Biochemist: The target is sirohydrochlorin cobaltochelatase from a Nitrososphaeria archaeon, possibly just one domain, and the binder is a nanobody.

Target: MNNNSLGTSIPVGDLRIGVVLVGHGQLPRDLPDELAGEYLGLKFKRPRTPAEEGRLGELEKLVLDWPRDEGNDPYYHGLHRLSEKVASLGRFERVWVAFNEFCRPKLGEALEEACRSGVDVVVVVTTMLTRGGEHSEEEIPAAIEEHRSKCGRPLIYAWPFDEALVARLLVESVRSHLSSCLAGEGYGPGGI

Starting nanobody: QVQLVETGGGLVQAGGSLRLSCVASGGSFILNGMGWFRQAPGKERDFVAGISRDGGTTYYQDSVKGRFTISRDNAKNTVYLQMNSLKPEDTAVYYCKAAVSPVDDPSDYYAVWGRGTLVTVSS

Computed backbone of the complex, before any changes:
């Protein structure tokens, strides 16, 4: 087998592929309103004083360390369930989850773990389907470049999506749910 | 798997003090953020106090600020809640909650609840 664009002679079918699946993240539902308000207020304030930077850092540790379960962060668990399906369907060596905001692990933490795991290649993919978002276009590429020299493995960003494939996914979901509602299977407005 | 066990609850007169402890055990794990919650009869479970992994950041519900202190001893896998100047309104079942991850996969978080300990403050 000739070397591929990854600079390896390993055939693509023999590569041990690690995937980092990046979701947006959310604040946990049981975060006190006053804590959430102070954290978000500082997070979006420009400019911040050095004291405000320190306070933001303190609050961020508490938010990132906050225990997550199905009751307070169904998004966290939804991303993990999706990652399991991605791993199985793609026959990837492993899928790590990462979050852009609010939740551990942050993308850098997941990249460090994936890079040390012994996989042949690390591929980052996001759940944010459309172009133009700051996380997808700027933050994820920046984190990848920051880790590229330290990773010791090829580090690829699987972006942008093929829009035709995304459109097919969306259309199929619409048609599937419409068919279920017409069959009377309890998929109405409160069902799913 | 990891279990959290609370101790230190009981009956106390208004103005009194109690110290709750929550010990985590069960295998090889990392304790991340931890906190205390309480549920009064007929009410939803409510946040009381939280503490970051390194113990460097704490946060308190307004109604307990200045009376309650959360702390942790990571060598003992234990979080504490010192409750001073207790009021009848503090009567509730107190629950410990922790974010836990495996030592060999620290990015794989999950939450665990304790079983609770009853605190009754008589007037």
């Amino acid at each position: 087998m000739n070397n591929n664009s990854l600079g390896t002679s390993i055939p693509v079918g023999d590569l041990r592929i690690g995937v980092v699946l990046v979701g947006h993240g959310q604040l946990p539902r049981d975060l006190p309103d006053e804590l959430a308000g102070e954290y978000l207020g500082l997070k979006f304030k420009r400019p911040r004083t050095p004291a405000e930077e320190g306070r933001l850092g303190e609050l961020e540790k508490l938010v990132l360390d906050w225990p997550r379960d199905e009751g307070n962060d169904p998004y966290y668990h939804g991303l993990h369930r999706l990652s399991e399906k991605v791993a199985s369907l793609g026959r990837f060596e492993r899928v790590w989850v990462a979050f852009n905001e609010f939740c551990r692990p942050k993308l850098g933490e997941a990249l460090e773990e994936a890079c040390r795991s012994g996989v042949d290649v690390v591929v980052v993919v996001t759940t944010m389907l459309t172009r133009g978002g700051e996380h997808s276009e700027e933050e994820i590429p920046a984190a990848i470049e920051e880790h590229r020299s330290k990773c010791g493995r090829p580090l690829i960003y699987a972006w942008p999506f093929d829009e035709a494939l995304v459109a097919r996914l969306l259309v199929e979901s619409v048609r599937s749910h419409l068919s279920s509602c017409l069959a009377g299977e309890g998929y109405g407005p409160g069902g799913i | 798997q990891v279990q959290l066990v609370e101790t230190g609850g009981g009956l106390v007169q208004a103005g009194g003090s109690l110290r709750l402890s929550c010990v985590a055990s069960g295998g090889s794990f990392i304790l991340n953020g931890m906190g205390w919650f309480r549920q009064a009869p007929g009410k939803e479970r409510d946040f009381v106090a939280g503490i970051s992994r390194d113990g460097g950041t704490t946060y308190y519900q307004d109604s307990v600020k200045g009376r309650f202190t959360i702390s942790r001893d990571n060598a003992k896998n234990t979080v504490y809640l010192q409750m001073n100047s207790l009021k009848p309104e503090d009567t509730a079942v107190y629950y410990c909650k922790a974010a836990v991850s495996p030592v060999d996969d620290p990015s794989d978080y999950y939450a665990v609840w304790g079983r609770g300990t009853l605190v009754t403050v008589s007037s």

Where is the site?

Structural biologist: It spans helices, loops and strands, with many charged residues around the target's Leu62, Trp66 and Pro67. Numbering runs sequentially along each chain, without an antibody scheme. All structures and binding effects here are computed, not measured, and may be mistaken.

Biochemist: Our template is the best design so far, initially this one. Does a variant with phenylalanine in place of Ser52, serine in place of Ala99 and valine in place of Ser107 gain or lose affinity?

Structural biologist: It is predicted to lose a lot. In the template, Ser52 rests against target Lys61, Ala99 against target Pro67, and Ser107 hydrogen-bonds to target Glu113. Valine lacks that hydroxyl, but the variant has no reliable pose to show which substitution matters.

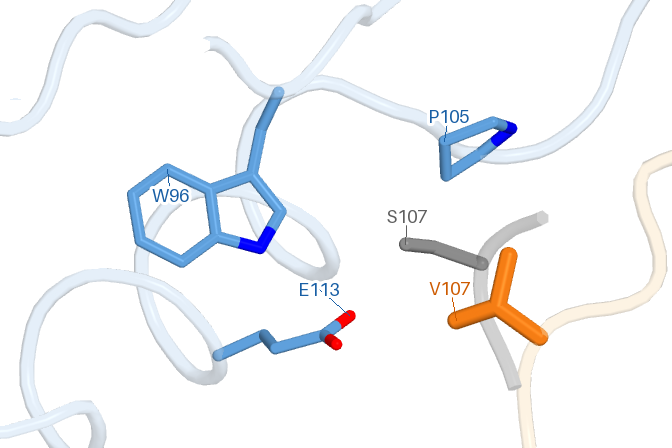
Valine (orange) in place of Ser107 (gray), overlaid on the template's pose, with target Trp96, Pro105 and Glu113 in blue. These views use one predicted model apiece and draw its polar contacts as dashes; only those that persist from model to model count as bonds in the text.

Biochemist: True or false: valine in place of Asp54 with leucine in place of Asp104 binds less tightly.

Structural biologist: True, far less tightly by prediction, with no dependable pose. Asp104 only grazes the target, whereas Asp54 forms a salt bridge with target Lys61, plausibly the greater loss.

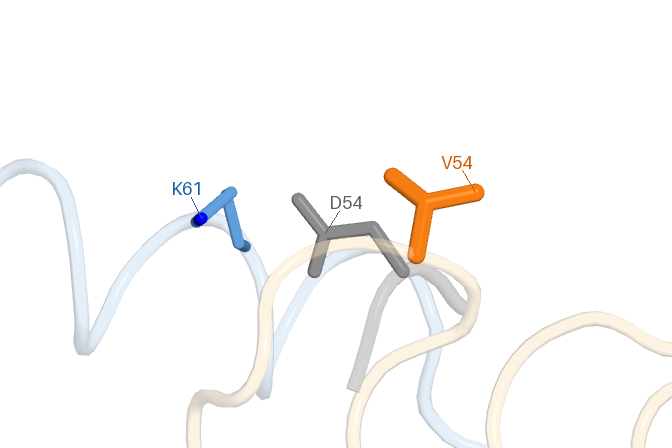
Valine in place of Asp54, overlaid on the template's pose, beside target Lys61.

Biochemist: Would phenylalanine in place of Tyr59 and arginine in place of Tyr109 make a better binder?

Structural biologist: Probably much better, and this becomes the template. Arg109 keeps the backbone hydrogen bond to target Tyr76 and adds a salt bridge to target Asp65, which may outweigh repulsion from target Arg104. Phe59 gives up tyrosine's hydrogen bond to the target's Leu35 backbone and lies against Glu34 and Leu35. The binder's Arg53 and Thr57 also lose hydrogen bonds, so contacts explain the gain only partly.

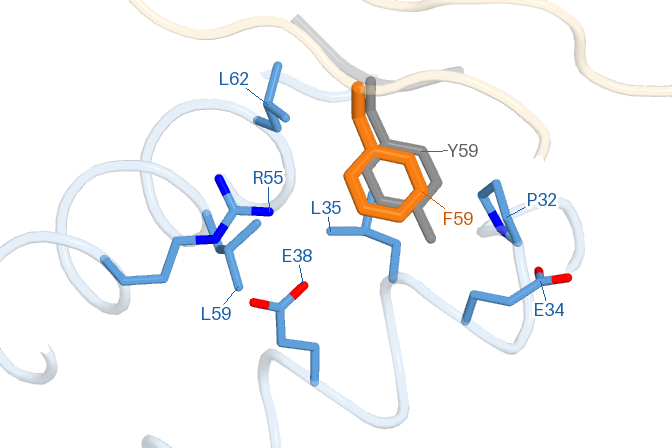
Phenylalanine in place of Tyr59, near target Pro32, Glu34, Leu35 and Leu62.

Biochemist: Is the candidate stronger or weaker with threonine in place of Ser52, tryptophan in place of Ala99 and tyrosine in place of Arg109?

Structural biologist: Much weaker, the model suggests, and it cannot be placed reliably. Tyrosine forfeits the salt bridge to target Asp65, while the other substitutions add bulk by target Lys61 and Pro67.

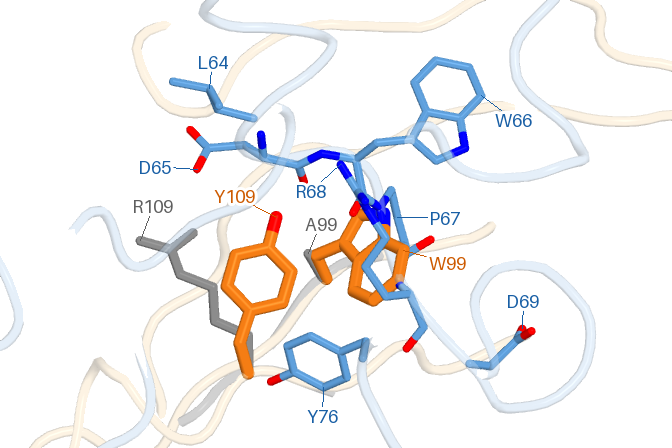
Tyrosine in place of Arg109 and tryptophan in place of Ala99, overlaid on the template's pose, near target Asp65, Pro67 and Tyr76.

Biochemist: State how tyrosine in place of Arg53, glutamate in place of Ala99 and lysine in place of Arg109 alter the interaction.

Structural biologist: The computed interaction is greatly diminished, with no clear pose. Arg53 only brushes target Asp65, and lysine preserves the charge at 109. Glutamate may be the problem, bringing negative charge near target Pro67 and its acidic neighbors.

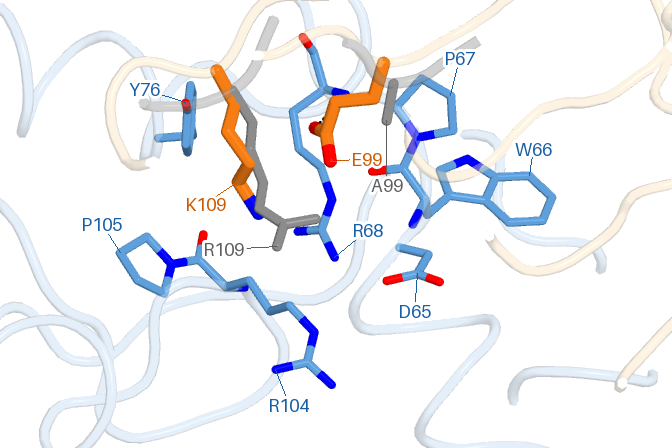
Lysine in place of Arg109 and glutamate in place of Ala99, near target Asp65, Pro67 and Arg104.

Biochemist: I wonder whether just tryptophan in place of Ala99 and tyrosine in place of Arg109 make a weaker binder.

Structural biologist: Yes, far weaker in the prediction, and without a trustworthy pose even with Ser52 retained. In this template, the pair apparently cannot make up for the lost salt bridge to target Asp65.

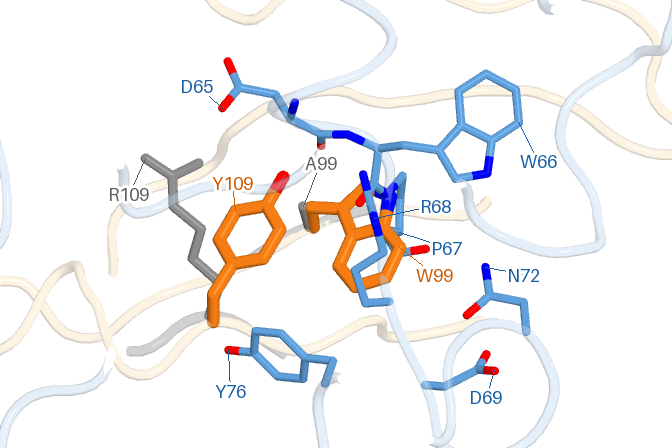
Tyrosine in place of Arg109 and tryptophan in place of Ala99, overlaid on the template's pose, by target Asp65, Trp66 and Tyr76.

Biochemist: Does threonine in place of Ser52 with tryptophan in place of Ala99 gain or lose affinity?

Structural biologist: A large loss is expected, although Arg109 remains. Either larger side chain could disturb the fit at target Lys61 or Pro67; no credible pose emerges to distinguish them.

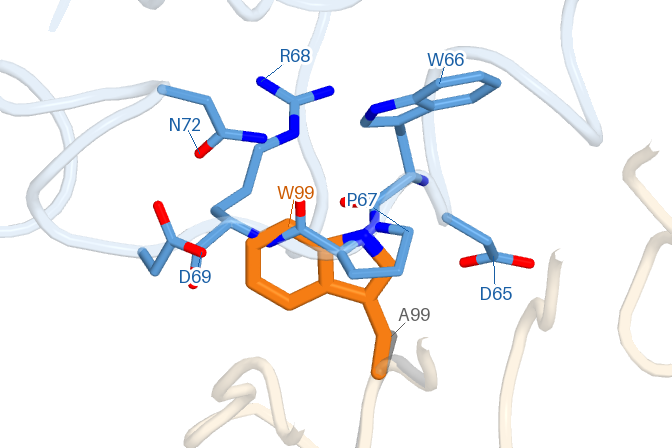
Tryptophan in place of Ala99, overlaid on the template's pose, near target Trp66, Pro67 and Arg68.

Biochemist: True or false: glutamate in place of Phe59, glutamate in place of Asp105 and proline in place of Ser107 bind less tightly.

Structural biologist: True, with a steep predicted drop and no settled pose. Glu59 would put an acid beside target Glu34 and Leu35. Glu105 keeps a negative charge near target Arg94 and Glu113, and proline lacks both serine's hydroxyl and its backbone NH for bonding to that Glu113.

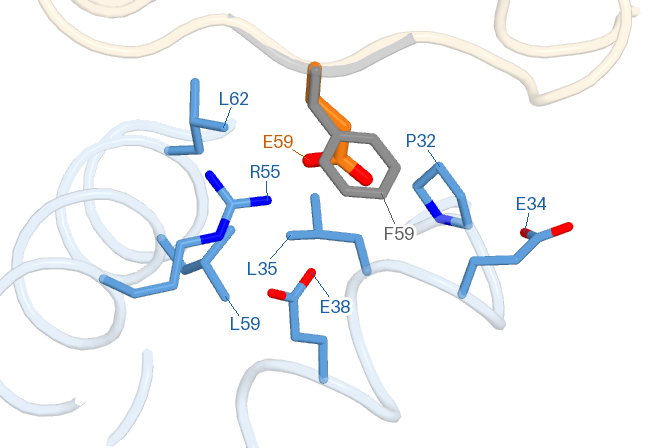
Glutamate in place of Phe59, overlaid on the template's pose, near target Glu34, Leu35 and Leu62.

Biochemist: Would asparagine in place of Lys97 and phenylalanine in place of Ser107 improve it?

Structural biologist: Probably not; the prediction is far worse and the pose uncertain. Neutral asparagine cannot reproduce Lys97's salt bridges to target Asp30 and Asp69, and phenylalanine removes the hydroxyl facing target Glu113.

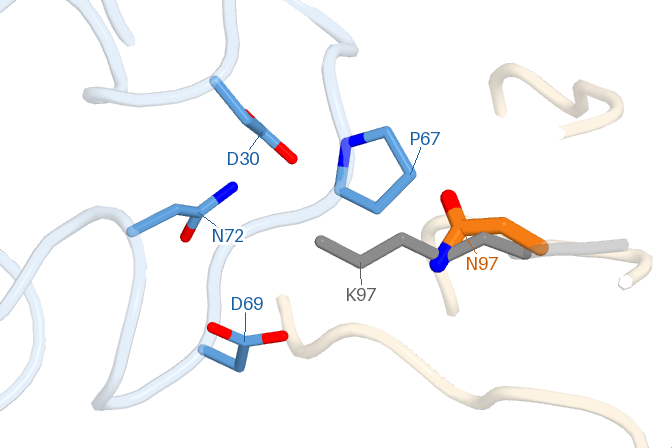
Asparagine in place of Lys97, overlaid on the template's pose, near target Asp30, Pro67 and Asp69.

Biochemist: Stronger or weaker with tryptophan in place of Ala99, serine in place of Asp105 and tyrosine in place of Arg109?

Structural biologist: Stronger, by prediction, and it becomes the template. Alanine touched only target Pro67; Trp99 covers the target's Asp65 through Arg68, plus Tyr76. Tyr109 trades the salt bridge for a hydrogen bond to target Glu109. The same pair fared badly with Asp105, so serine makes the difference here. Aspartate paired with target Arg94 but sat near target Glu113; serine hydrogen-bonds to both, presumably relieving repulsion, while the binder's Asp108 takes over the salt bridge.

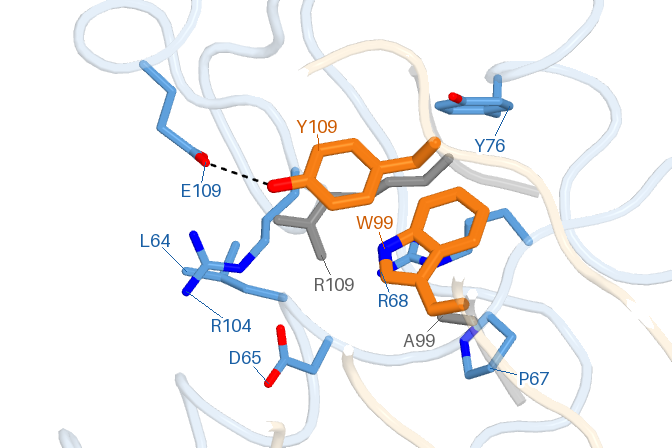
Tryptophan in place of Ala99 and tyrosine in place of Arg109, near target Pro67, Tyr76, Arg104 and Glu109.

Biochemist: How do threonine in place of Ser28, threonine in place of Ser52 and tyrosine in place of Phe59 alter the interaction?

Structural biologist: It is sharply diminished in the model, leaving no convincing pose. Ser28 has no stable target contact, Ser52 only skims the target, and Phe59 sits against target Pro32, Glu34, Leu35 and Leu62. Those contacts identify no obvious cause.

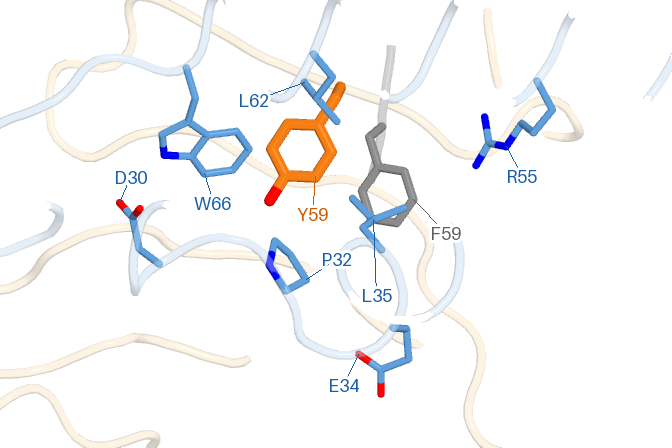
Tyrosine in place of Phe59, near target Pro32, Glu34 and Leu35.

Biochemist: Do serine in place of Thr58 and tyrosine in place of Phe59 weaken it?

Structural biologist: No, predicted binding is about equivalent, so the template stays. Position 58 hardly touches target Leu62 either way. Tyr59 exchanges contact with target Glu34 for a hydrogen bond to the target's Leu35 backbone, and binder Ala111 leaves target Pro67. Either ring seems acceptable at 59.

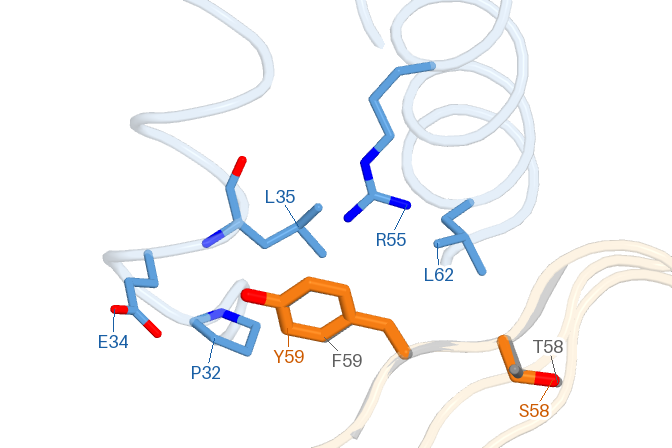
Tyrosine in place of Phe59 and serine in place of Thr58, near target Pro32, Leu35 and Leu62.

Biochemist: Is affinity gained or lost with leucine in place of Phe59, isoleucine in place of Tyr109 and tryptophan in place of Ala111?

Structural biologist: Much is lost, the model says, along with any reliable pose. The rings against target Leu35 and Arg104 disappear, and tryptophan may crowd target Pro67, where alanine fits.

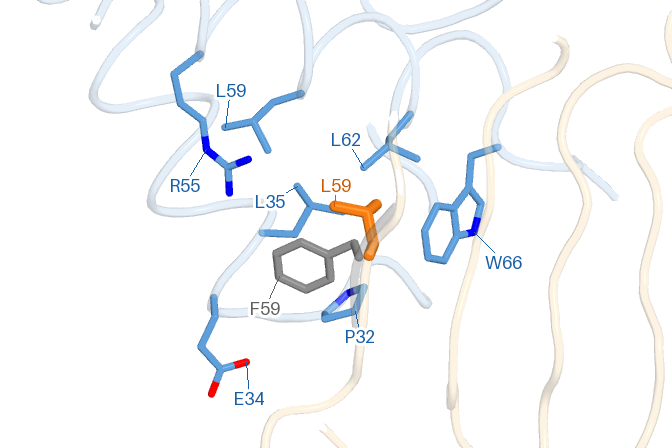
Leucine in place of Phe59, overlaid on the template's pose, near target Pro32, Leu35 and Leu62.

Biochemist: True or false: isoleucine in place of Gly50, phenylalanine in place of Thr57 and histidine in place of Trp99 bind less tightly.

Structural biologist: True, as modelled. Ile50 and Phe57 add contacts with target Trp66 and Lys61 respectively. The smaller His99 hydrogen-bonds to the target's Asp65 backbone but no longer reaches Arg68 or Tyr76. Binder Lys97 also loses target Asp30, and Phe59 loses target Pro32; these losses seem to dominate.

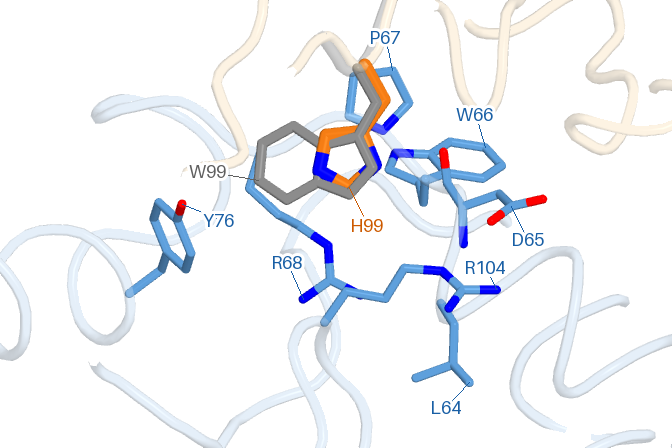
Histidine in place of Trp99, near target Asp65, Pro67, Arg68 and Tyr76.

Biochemist: Would threonine in place of Ser52 and serine in place of Thr58 make it better?

Structural biologist: Probably not; it is predicted to be far worse. Both positions lose their light target contacts, and the binder's Thr57, Phe59 and Lys97 lose target Leu62, Glu34 and Asp30 respectively. Since Ser58 was tolerated alongside Tyr59, I suspect threonine's extra methyl group shifts the fit.

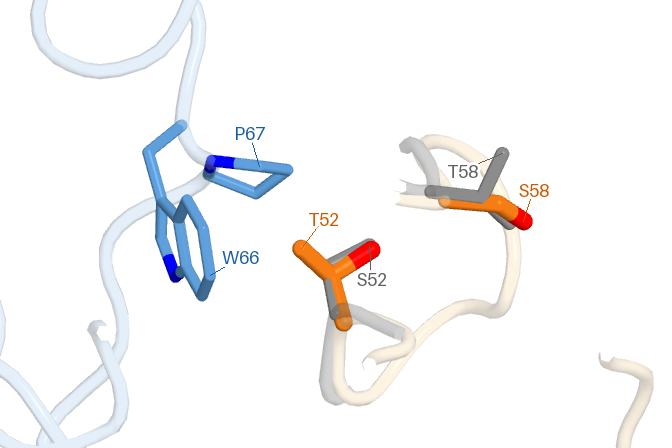
Threonine in place of Ser52 and serine in place of Thr58, with the template overlaid on the new pose and target Trp66 and Pro67 drawn.

Biochemist: Which design is best overall?

Structural biologist: The template with Phe59, Trp99 and Ser105, and its original Tyr109 restored, which is predicted to bind far better than the start.

Final nanobody: QVQLVETGGGLVQAGGSLRLSCVASGGSFILNGMGWFRQAPGKERDFVAGISRDGGTTFYQDSVKGRFTISRDNAKNTVYLQMNSLKPEDTAVYYCKAWVSPVDSPSDYYAVWGRGTLVTVSS

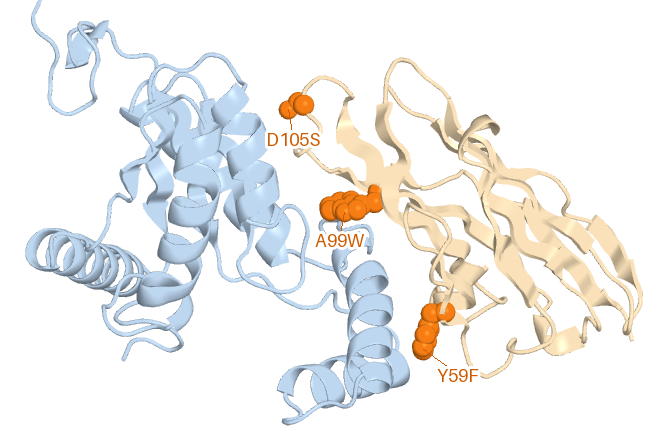
The final complex, with the target pale blue, the binder pale orange and side chains differing from the start as orange spheres.

Biochemist: What does this target want from a binder?

Structural biologist: The predictions favor an aromatic ring at 59 against target Leu35 and Leu62, and tryptophan at 99 over target Pro67 when accompanied by Ser105 and Tyr109. They favor small hydroxyl side chains at 105 and 107 facing target Glu113. They also keep complementary charges: Asp54 for target Lys61, Lys97 for target Asp30 and Asp69, and Asp108 for target Arg94. They argue against removing those salt bridges, placing acids near the target's acids, or enlarging Ser52 or Ala111, though these warnings come from combined substitutions.